The target was prophage CP4-57 regulatory protein (AlpA).

Target sequence: MGAHEIRERLGGVSRQRAYQITSRPDFPPPVANLAQGKIWHAKDVEAWMIAHDRPLTDTRPLPR

Starting nanobody, numbered sequentially along the chain: QVQLVESGGGLVQAGGSLRLSCAASGSISSISDMGWYRQAPGKERELVAAISMRVDVTYYADSVKGRFTISRDNAKNTVYLQMNSLKPEDTAVYYCAARRAYLSPHYWGQGTQVTVSS

The predicted pose of the binder on its target:
Amino acid sequence: MGAHEIRERLGGVSRQRAYQITSRPDFPPPVANLAQGKIWHAKDVEAWMIAHDRPLTDTRPLPR
Amino acid sequence: QVQLVESGGGLVQAGGSLRLSCAASGSISSISDMGWYRQAPGKERELVAAISMRVDVTYYADSVKGRFTISRDNAKNTVYLQMNSLKPEDTAVYYCAARRAYLSPHYWGQGTQVTVSS
């Protein structure tokens, strides 16, 4: 799944917010890095999302 | 507009088993995941188990791995929690939860009491 699909699964968030979340140290690594962007395994992303409560502070700043 | 109805709670002796059910109704086609939370007196609500409605993945808290199994029946829009080898520490109110996306609010059931006696 690419960045667009991830934004939908996160709740229709902005590209900036999706980038912050996908850049967290605990977020699964991409399985491919194509010319048009990173690709994640759908199962890895879904597993990450169901393992995490909806945190009140999930907008906490992340490293660039 | 999602309703979650829980059943299956009760009193059981340590080592026993219970099966919780959570039937979902309403606007359920866009639910991404469902799960079970529990809250014991004086403690914070904690995630126990979760299941994706989109892919074949599950999650279990370390304290229940190997003892609890979450499953779903898509035809009935129902999620189950099979609880085996129950311990007094499992005593809590168990809540079914559903959400449409990672950052969306959960829909909650009413809660069902599980009491495990020694």
């Amino acid at each position: 799944m690419g960045a667009h699909e991830i934004r939908e699964r996160l709740g229709g968030v902005s590209r900036q917010r999706a980038y912050q979340i996908t850049s967290r140290p605990d977020f699964p690594p991409p399985v491919a890095n194509l010319a048009q962007g990173k690709i994640w395994h759908a199962k890895d992303v879904e597993a990450w999302m169901i393992a995490h409560d909806r945190p009140l502070t999930d907008t906490r700043p992340l490293p660039r | 507009q999602v309703q979650l109805v829980e059943s299956g709670g009760g009193l059981v002796q340590a080592g026993g088993s219970l099966r919780l059910s959570c039937a979902a109704s309403g606007s359920i086609s866009s639910i991404s995941d469902m799960g079970w939370y529990r809250q014991a007196p004086g403690k914070e609500r904690e995630l126990v188990a979760a299941i994706s409605m989109r892919v074949d993945v599950t999650y279990y808290a370390d304290s229940v791995k190997g003892r609890f199994t979450i499953s779903r029946d898509n035809a009935k829009n129902t999620v189950y929690l099979q609880m085996n080898s129950l311990k007094p520490e499992d005593t809590a109110v168990y809540y079914c939860a559903a959400r449409r996306a990672y950052l969306s609010p959960h829909y909650w059931g009413q809660g069902t009491q599980v009491t495990v006696s020694s």

All structures and effects on binding described here were computed, and none was tested by experiment.

## Design 1: positions 50, 101 and 102

According to the structural model, giving the binder arginine in place of Ala50, glycine in place of Ala101 and leucine in place of Tyr102 greatly increased binding. In CDR2, Ala50 had only rested against target Ile50. Arginine kept that contact, hydrogen-bonded to the backbone of target Ile50 and His52, and formed a salt bridge with target Asp53. Binder Ser52 also gained a hydrogen bond to target Glu46.

In CDR3, Gly101 remained peripheral. Leu102 preserved the tyrosine's backbone hydrogen bond with target Arg9 and its packing on Leu10, Trp48, Met49 and His52, while adding Asp53. The arginine's polar contacts offered a plausible explanation, but no mutation was isolated. All three were carried forward as the running best.

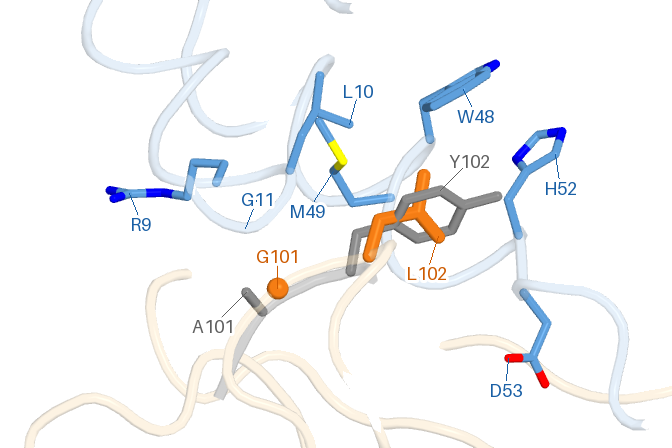
Leucine in place of Tyr102 and glycine in place of Ala101 (old side chains gray, new orange), with target residues including Arg9, Leu10, Trp48 and Met49 in blue. In every panel, a dashed line is a polar contact in that particular model; the description keeps to bonds found in a majority of the models.

## Design 2: position 101

The mutant with glutamate in place of Gly101 looked like a large step backward in the predictions. Glycine had only grazed target Arg9, Leu10 and Gly11, whereas glutamate pressed against the latter two. Binder Leu102 lost its backbone bond with target Arg9, and binder Ser52 and Val55 lost their contacts with target Glu46 and Lys43. A long, charged side chain probably crowded the spot and shifted the binder.

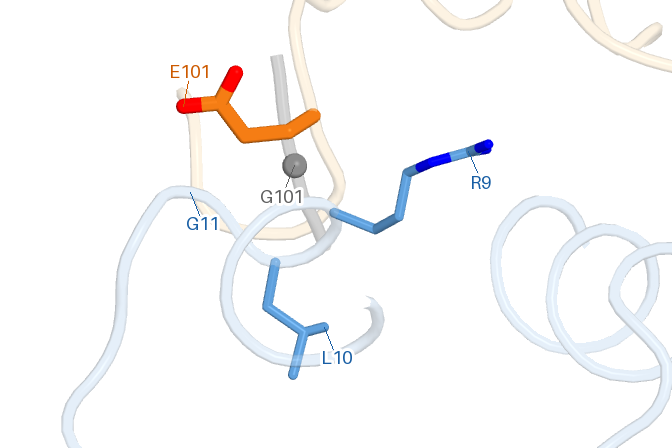
Glutamate in place of Gly101, beside target Arg9, Leu10 and Gly11.

## Design 3: position 103

For phenylalanine in place of Leu103, the model expected binding to fall. The CDR3 leucine had packed on target Arg17 and made backbone hydrogen bonds with target Leu10 and Arg54. The ring added packing on Leu10, Val13 and Ile21, but the bond to Arg54 disappeared. Broader hydrophobic contact apparently did not repay the change in how the loop sat.

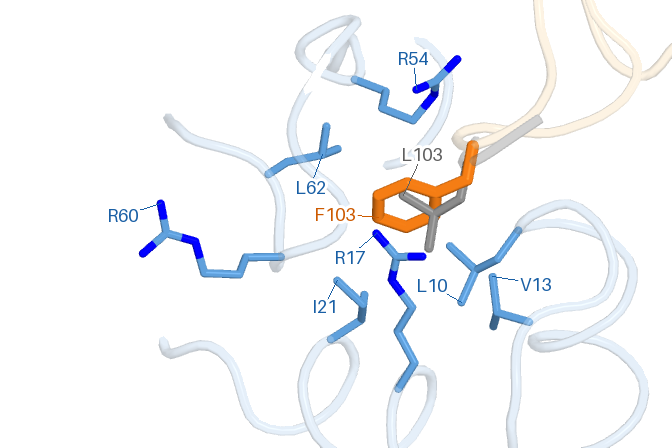
Phenylalanine in place of Leu103, with target Leu10, Val13, Arg17, Ile21 and Arg54.

## Design 4: positions 58, 59 and 99

Next to the running best, the variant with serine in place of Thr58, phenylalanine in place of Tyr59 and lysine in place of Arg99 was predicted to bind worse. Binder position 58 stayed marginal, and Phe59 packed on target Ile50 and Ala51 as tyrosine had. In CDR3, Arg99 had bonded to the backbone of target Met49 and His52 and paired with Asp53, while lysine bonded only to the Asp53 backbone. Binder Arg50 also lost its bond to target His52. Position 99 was the likeliest cause, though this design could not establish that.

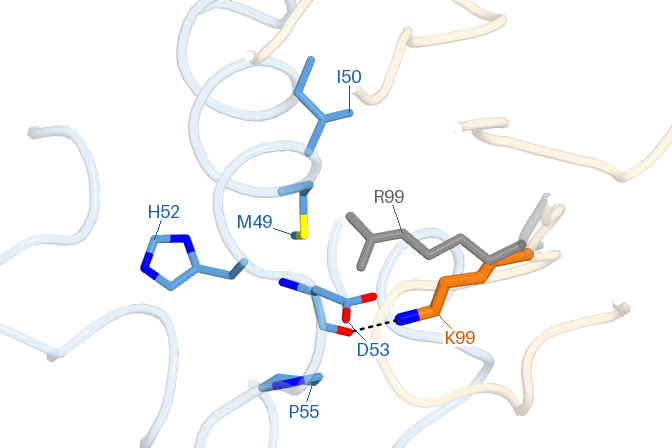
Lysine in place of Arg99, near target Met49, His52 and Asp53.

## Design 5: position 99

Serine in place of Arg99 likely made the nanobody a looser binder than the running best, by the model's estimate. Serine held no lasting contact with the target, presumably being too short to reach arginine's partners. Binder Asp33 also came away from target Ile50, and binder Leu102 from target Asp53, suggesting that the arginine steadied the surrounding interface.

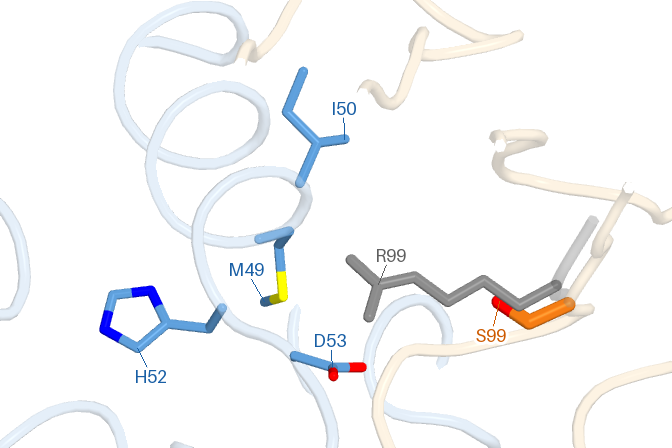
Serine in place of Arg99, with target Met49, Ile50, His52 and Asp53.

## Design 6: positions 54, 56 and 57

According to the model, phenylalanine in place of binder Arg54, leucine in place of Asp56 and tryptophan in place of Val57 sharply decreased binding. In CDR2, Arg54 had lain against target Arg9 and Glu46, Asp56 had skimmed Lys43, and Val57 had nestled among Lys43, Glu46, Ala47 and Ile50. The mutant could not be placed reliably, so its contacts were unknown. This much hydrophobic bulk may have suited the partly charged surface poorly.

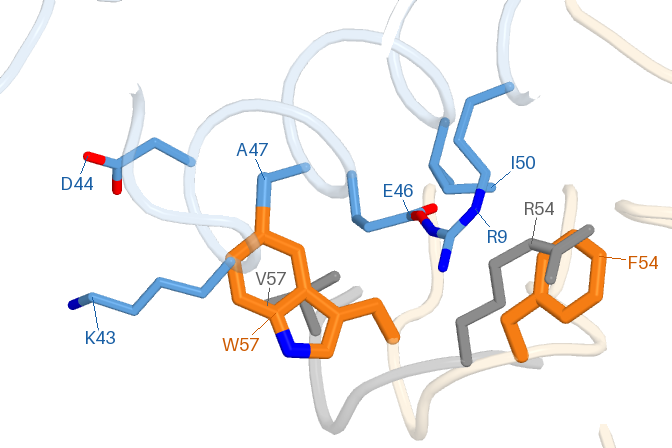
Tryptophan in place of Val57 and phenylalanine in place of binder Arg54, near target Arg9, Lys43, Glu46 and Ile50.

## Design 7: position 57

With phenylalanine in place of Val57, the modeled mutant looked like a major setback. The ring kept valine's contacts with target Ala47 and Ile50 but lost Lys43 and Glu46. As in design 2, binder Ser52, Val55 and Leu102 each lost an interaction. The ring seemed too large to sit against this helix without displacing both CDR2 and CDR3.

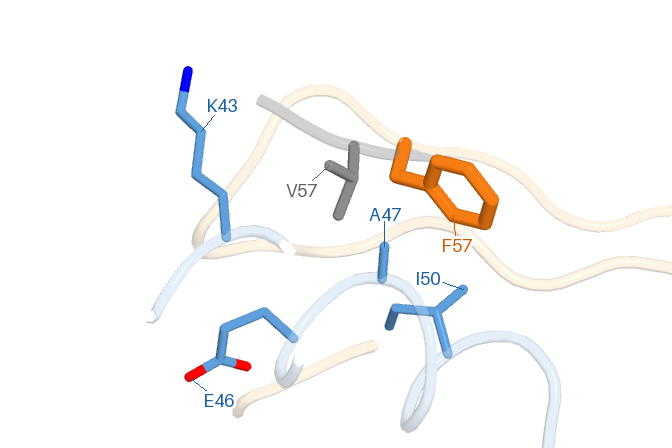
Phenylalanine in place of Val57, with target Lys43, Glu46, Ala47 and Ile50.

## Design 8: position 54

For lysine in place of binder Arg54, the model expected binding to rise. Both side chains packed on target Arg9 and Glu46, but arginine had put its positive charge close to that of Arg9. Lysine avoided that close approach, which probably eased repulsion while keeping a charge compatible with Glu46. This design became the running best.

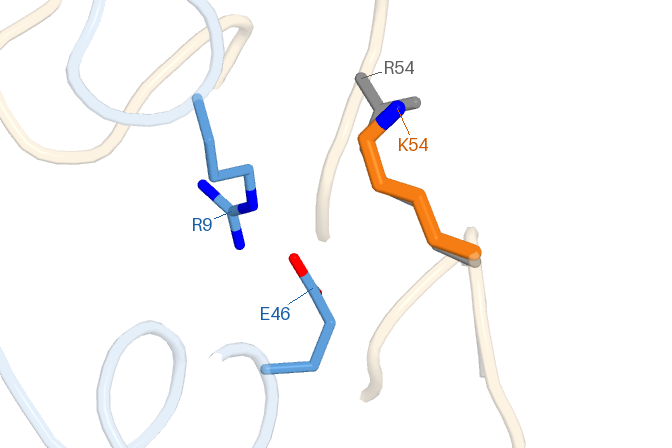
Lysine in place of binder Arg54, beside target Arg9 and Glu46.

## Design 9: positions 32, 56 and 99

The variant with aspartate in place of Ser32, threonine in place of Asp56 and leucine in place of Arg99 was predicted to bind far worse than the running best. No dependable binding arrangement emerged. Ser32, in CDR1, had touched target Arg9, and Asp56 had been peripheral. Leucine's side chain could not have made Arg99's hydrogen bonds to target Met49 and His52, though the other mutations may also have contributed.

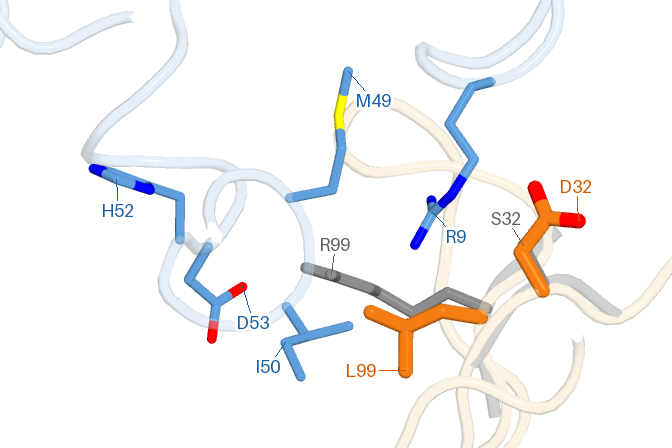
Leucine in place of Arg99 and aspartate in place of Ser32, overlaid on the earlier design's pose with target Arg9, Met49 and His52.

## Design 10: positions 50, 59 and 102

Phenylalanine in place of Arg50, proline in place of Tyr59 and tryptophan in place of Leu102 likely made a much looser binder, as modeled. Its position on the target was uncertain, leaving only chemical arguments. Phenylalanine could not pair with target Asp53, proline might have distorted the strand facing target Ile50 and Ala51, and tryptophan might have overfilled the patch around target Trp48.

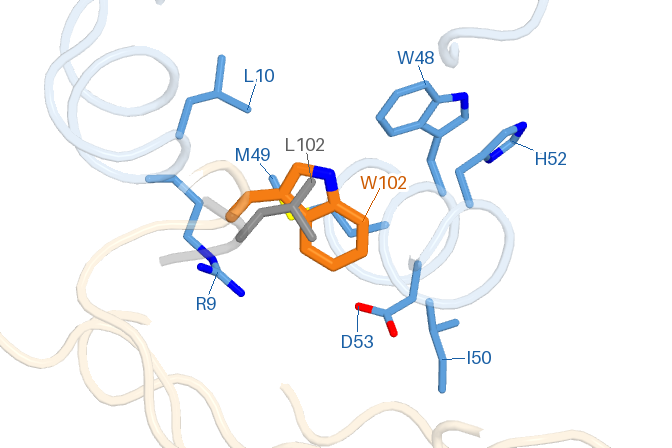
Tryptophan in place of Leu102, with target Leu10, Trp48, Met49 and His52.

## Design 11: position 51

According to the structural model, leucine in place of Ile51 left binding essentially unaffected. Either CDR2 side chain only brushed target Ile50, so exchanging two similar hydrophobic residues changed little at the interface. The running best kept isoleucine.

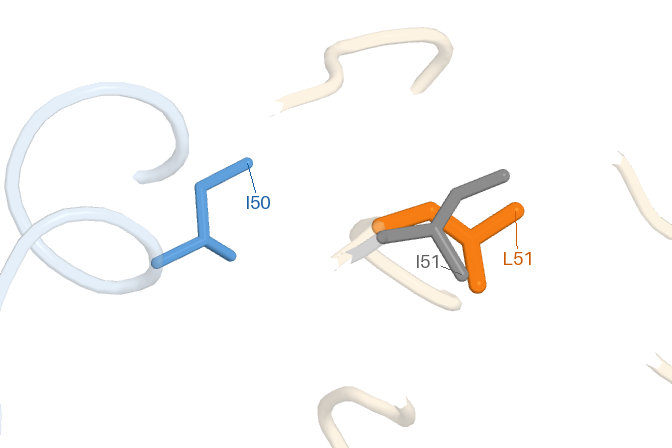
Leucine in place of Ile51, near target Ile50.

## Design 12: positions 58, 59 and 105

The mutant with tyrosine in place of Thr58, glutamine in place of Tyr59 and tyrosine in place of Pro105 looked like a long step backward in the model, which found no convincing way to seat it. Thr58 and Pro105 had scarcely met the target, while Tyr59 had covered target Ile50 and Ala51. Losing that ring or adding bulk at the margins could have mattered, but no new contacts were available to tell.

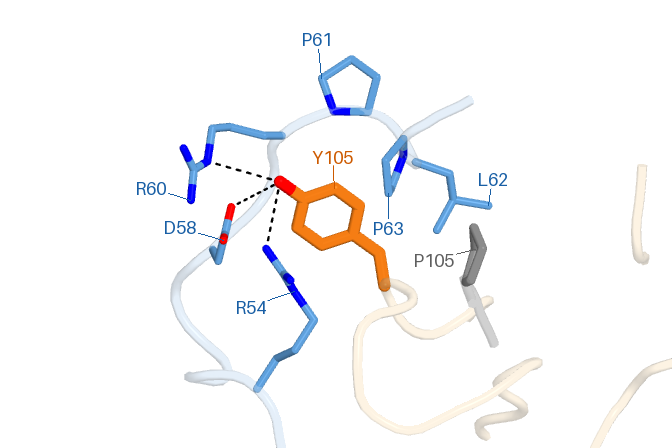
Tyrosine in place of Pro105, with target Arg54, Asp58 and Arg60 through Pro63.

## Design 13: positions 54, 57 and 102

For serine in place of Lys54, alanine in place of Val57 and tyrosine in place of Leu102, the model expected binding to fall steeply. The resulting complex was too uncertain to interpret. Both CDR2 mutations shortened side chains that had packed on target Glu46, plausibly loosening that loop. Tyr102 had fitted against the target in the starting nanobody, so it was not inherently incompatible.

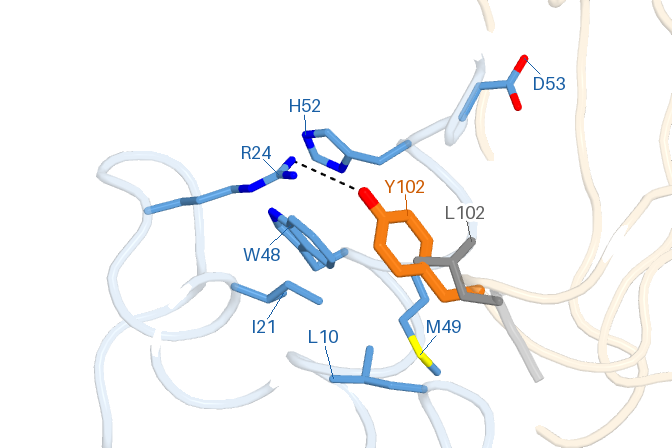
Tyrosine in place of Leu102, near target Leu10, Trp48, Met49 and His52.

## Design 14: position 99

Next to the running best, the variant with only lysine in place of Arg99 bound far worse in the prediction. Lysine merely grazed target Asp53 and lost the bonds to the Met49 and His52 backbone. Binder Asp33 and Leu102 lost the same contacts as in design 5, although binder Ser32 gained a hydrogen bond to target Arg9. Positive charge alone seemed insufficient. Arginine's forked tip, able to donate hydrogen bonds to separate backbone carbonyls, was probably what counted.

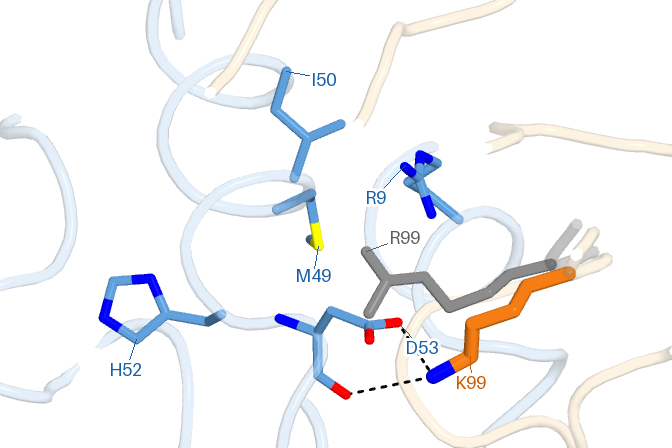
Lysine in place of Arg99, with target Arg9, Met49, His52 and Asp53.

## Design 15: positions 32, 54 and 102

Aspartate in place of Ser32, serine in place of Lys54 and tyrosine in place of Leu102 likely made a far looser binder, by the model's reckoning. Asp32 gained a salt bridge with target Arg9, but Ser54 lost lysine's packing on Arg9 and hardly reached Glu46. Tyr102 kept most of leucine's contacts, exchanging target Asp53 for target Arg54. The new salt bridge did not rescue the combination, and the cost could not be assigned to one mutation.

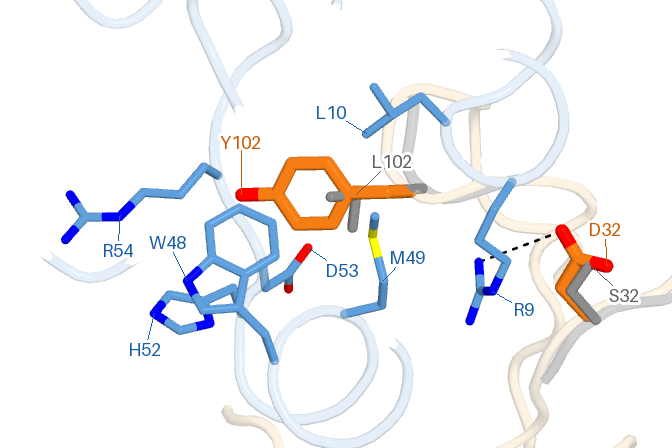
Tyrosine in place of Leu102 and aspartate in place of Ser32, with target Arg9, Leu10, Trp48 and His52.

## Design 16: positions 32, 51 and 106

According to the model, alanine in place of Ser32, leucine in place of Ile51 and lysine in place of His106 increased binding. Ala32 touched target Arg9 as serine had, and Leu51, neutral on its own in design 11, stayed marginal. In CDR3, His106 had made only glancing contact with target Asp53 and Arg54, whereas lysine formed a salt bridge with Asp53. That pairing was the most plausible source of the gain, though it was never tested alone. All three mutations entered the running best.

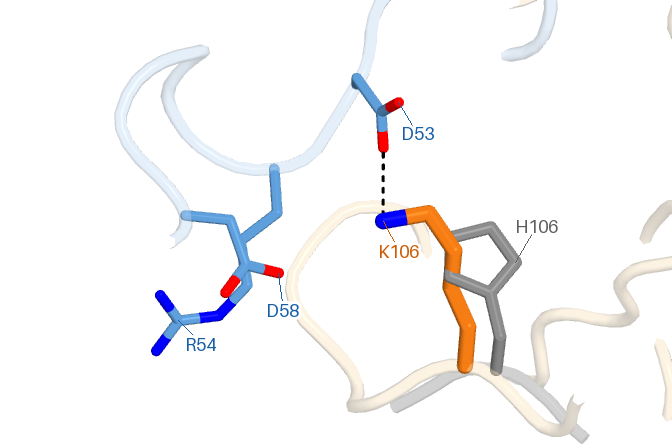
Lysine in place of His106, near target Asp53, Arg54 and Asp58.

## Design 17: positions 32, 50 and 54

The mutant with glycine in place of Ala32, lysine in place of Arg50 and phenylalanine in place of Lys54 looked like a severe setback in the predictions. Gly32 gained a backbone hydrogen bond to target Arg9. Lys50 still packed on target Ile50 but made neither arginine's bonds to the target backbone nor its salt bridge with Asp53. Phe54 kept target Arg9 and lost Glu46, as binder Val57 also did. Position 50 echoed the lysine result at 99, although here the effects were not separated.

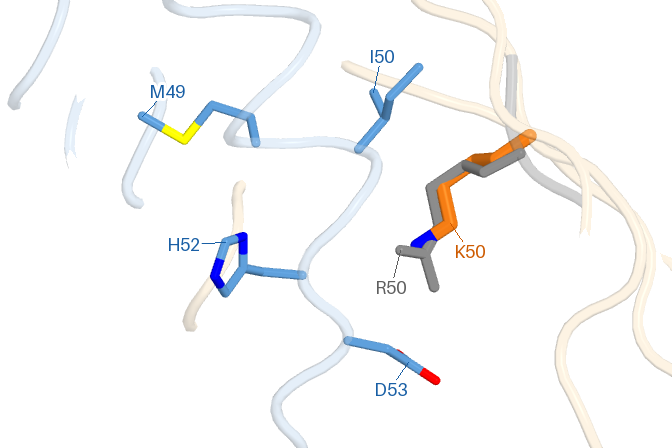
Lysine in place of Arg50, with target Met49, Ile50, His52 and Asp53.

## Design 18: positions 33, 57 and 105

For glutamate in place of Asp33, alanine in place of Val57 and serine in place of Pro105, the model expected a large drop in binding. Glu33 preserved the salt bridge with target Arg9 and the packing on Ile50, and position 105 had no persistent contact either way. Ala57 only skimmed the helix where valine had packed on target Lys43, Glu46 and Ile50. Binder Lys54 also left target Arg9, and binder Leu103 lost its bond to target Arg54. Alanine may have been too small, though the other mutations could have shifted the loops.

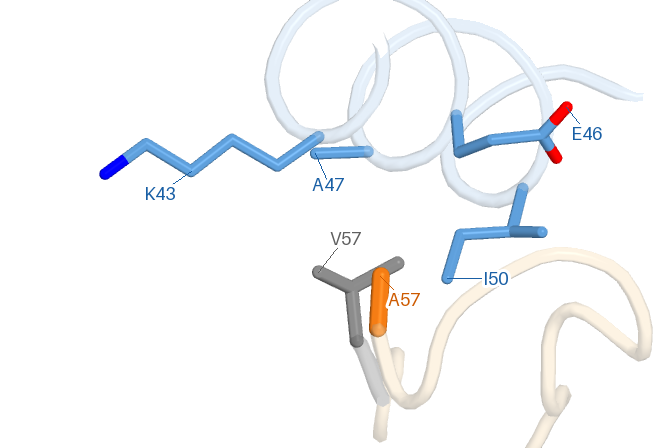
Alanine in place of Val57, with target Lys43, Glu46, Ala47 and Ile50.

## The overall best

Design 16 was the best overall and was predicted to bind far better than the starting nanobody, with a confidently modeled interface. It carried the mutations to Ala32, Arg50, Leu51, Lys54, Gly101, Leu102 and Lys106.

Final sequence: QVQLVESGGGLVQAGGSLRLSCAASGSISSIADMGWYRQAPGKERELVARLSMKVDVTYYADSVKGRFTISRDNAKNTVYLQMNSLKPEDTAVYYCAARRGLLSPKYWGQGTQVTVSS

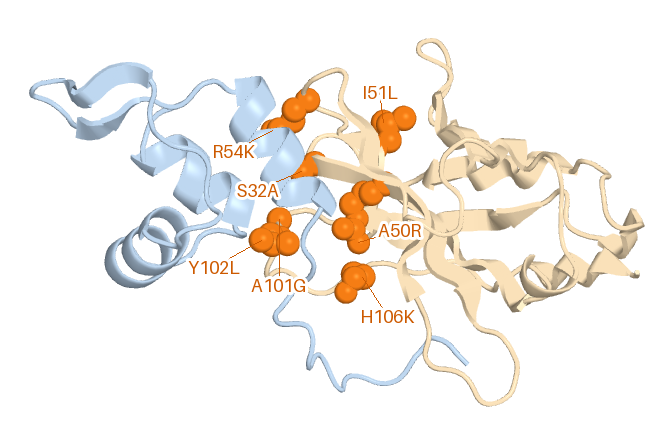
The final complex, with the target in pale blue, the binder in pale orange and side chains that differ from the start as orange spheres.

## What the predictions favored

The predictions favored hydrogen-bond donors and positive charge around target Met49 to Asp53. Binder Arg50 and Arg99 each bonded to the backbone there and paired with Asp53, which also engaged binder Lys106 and framework Tyr37. Arginine was best supported at 99, where even lysine alone was costly.

Along the target helix from Lys43 to Ala51, they favored a compact valine at binder position 57, with Tyr59 covering target Ile50 and Ala51 and Ser52 bonding to target Glu46. Beside target Arg9, lysine was preferred to arginine at binder position 54, and Asp33 supplied an opposite charge.

In CDR3, the favored arrangement was a small residue at 101 followed by two leucines, whose backbones bonded with target Arg9 and Leu10 while Leu102 packed on target Leu10, Trp48, Met49 and His52. The clearest things to avoid were phenylalanine at binder position 57 or 103, glutamate at 101 and replacing Arg99. Added contacts tended not to help when existing backbone hydrogen bonds were lost.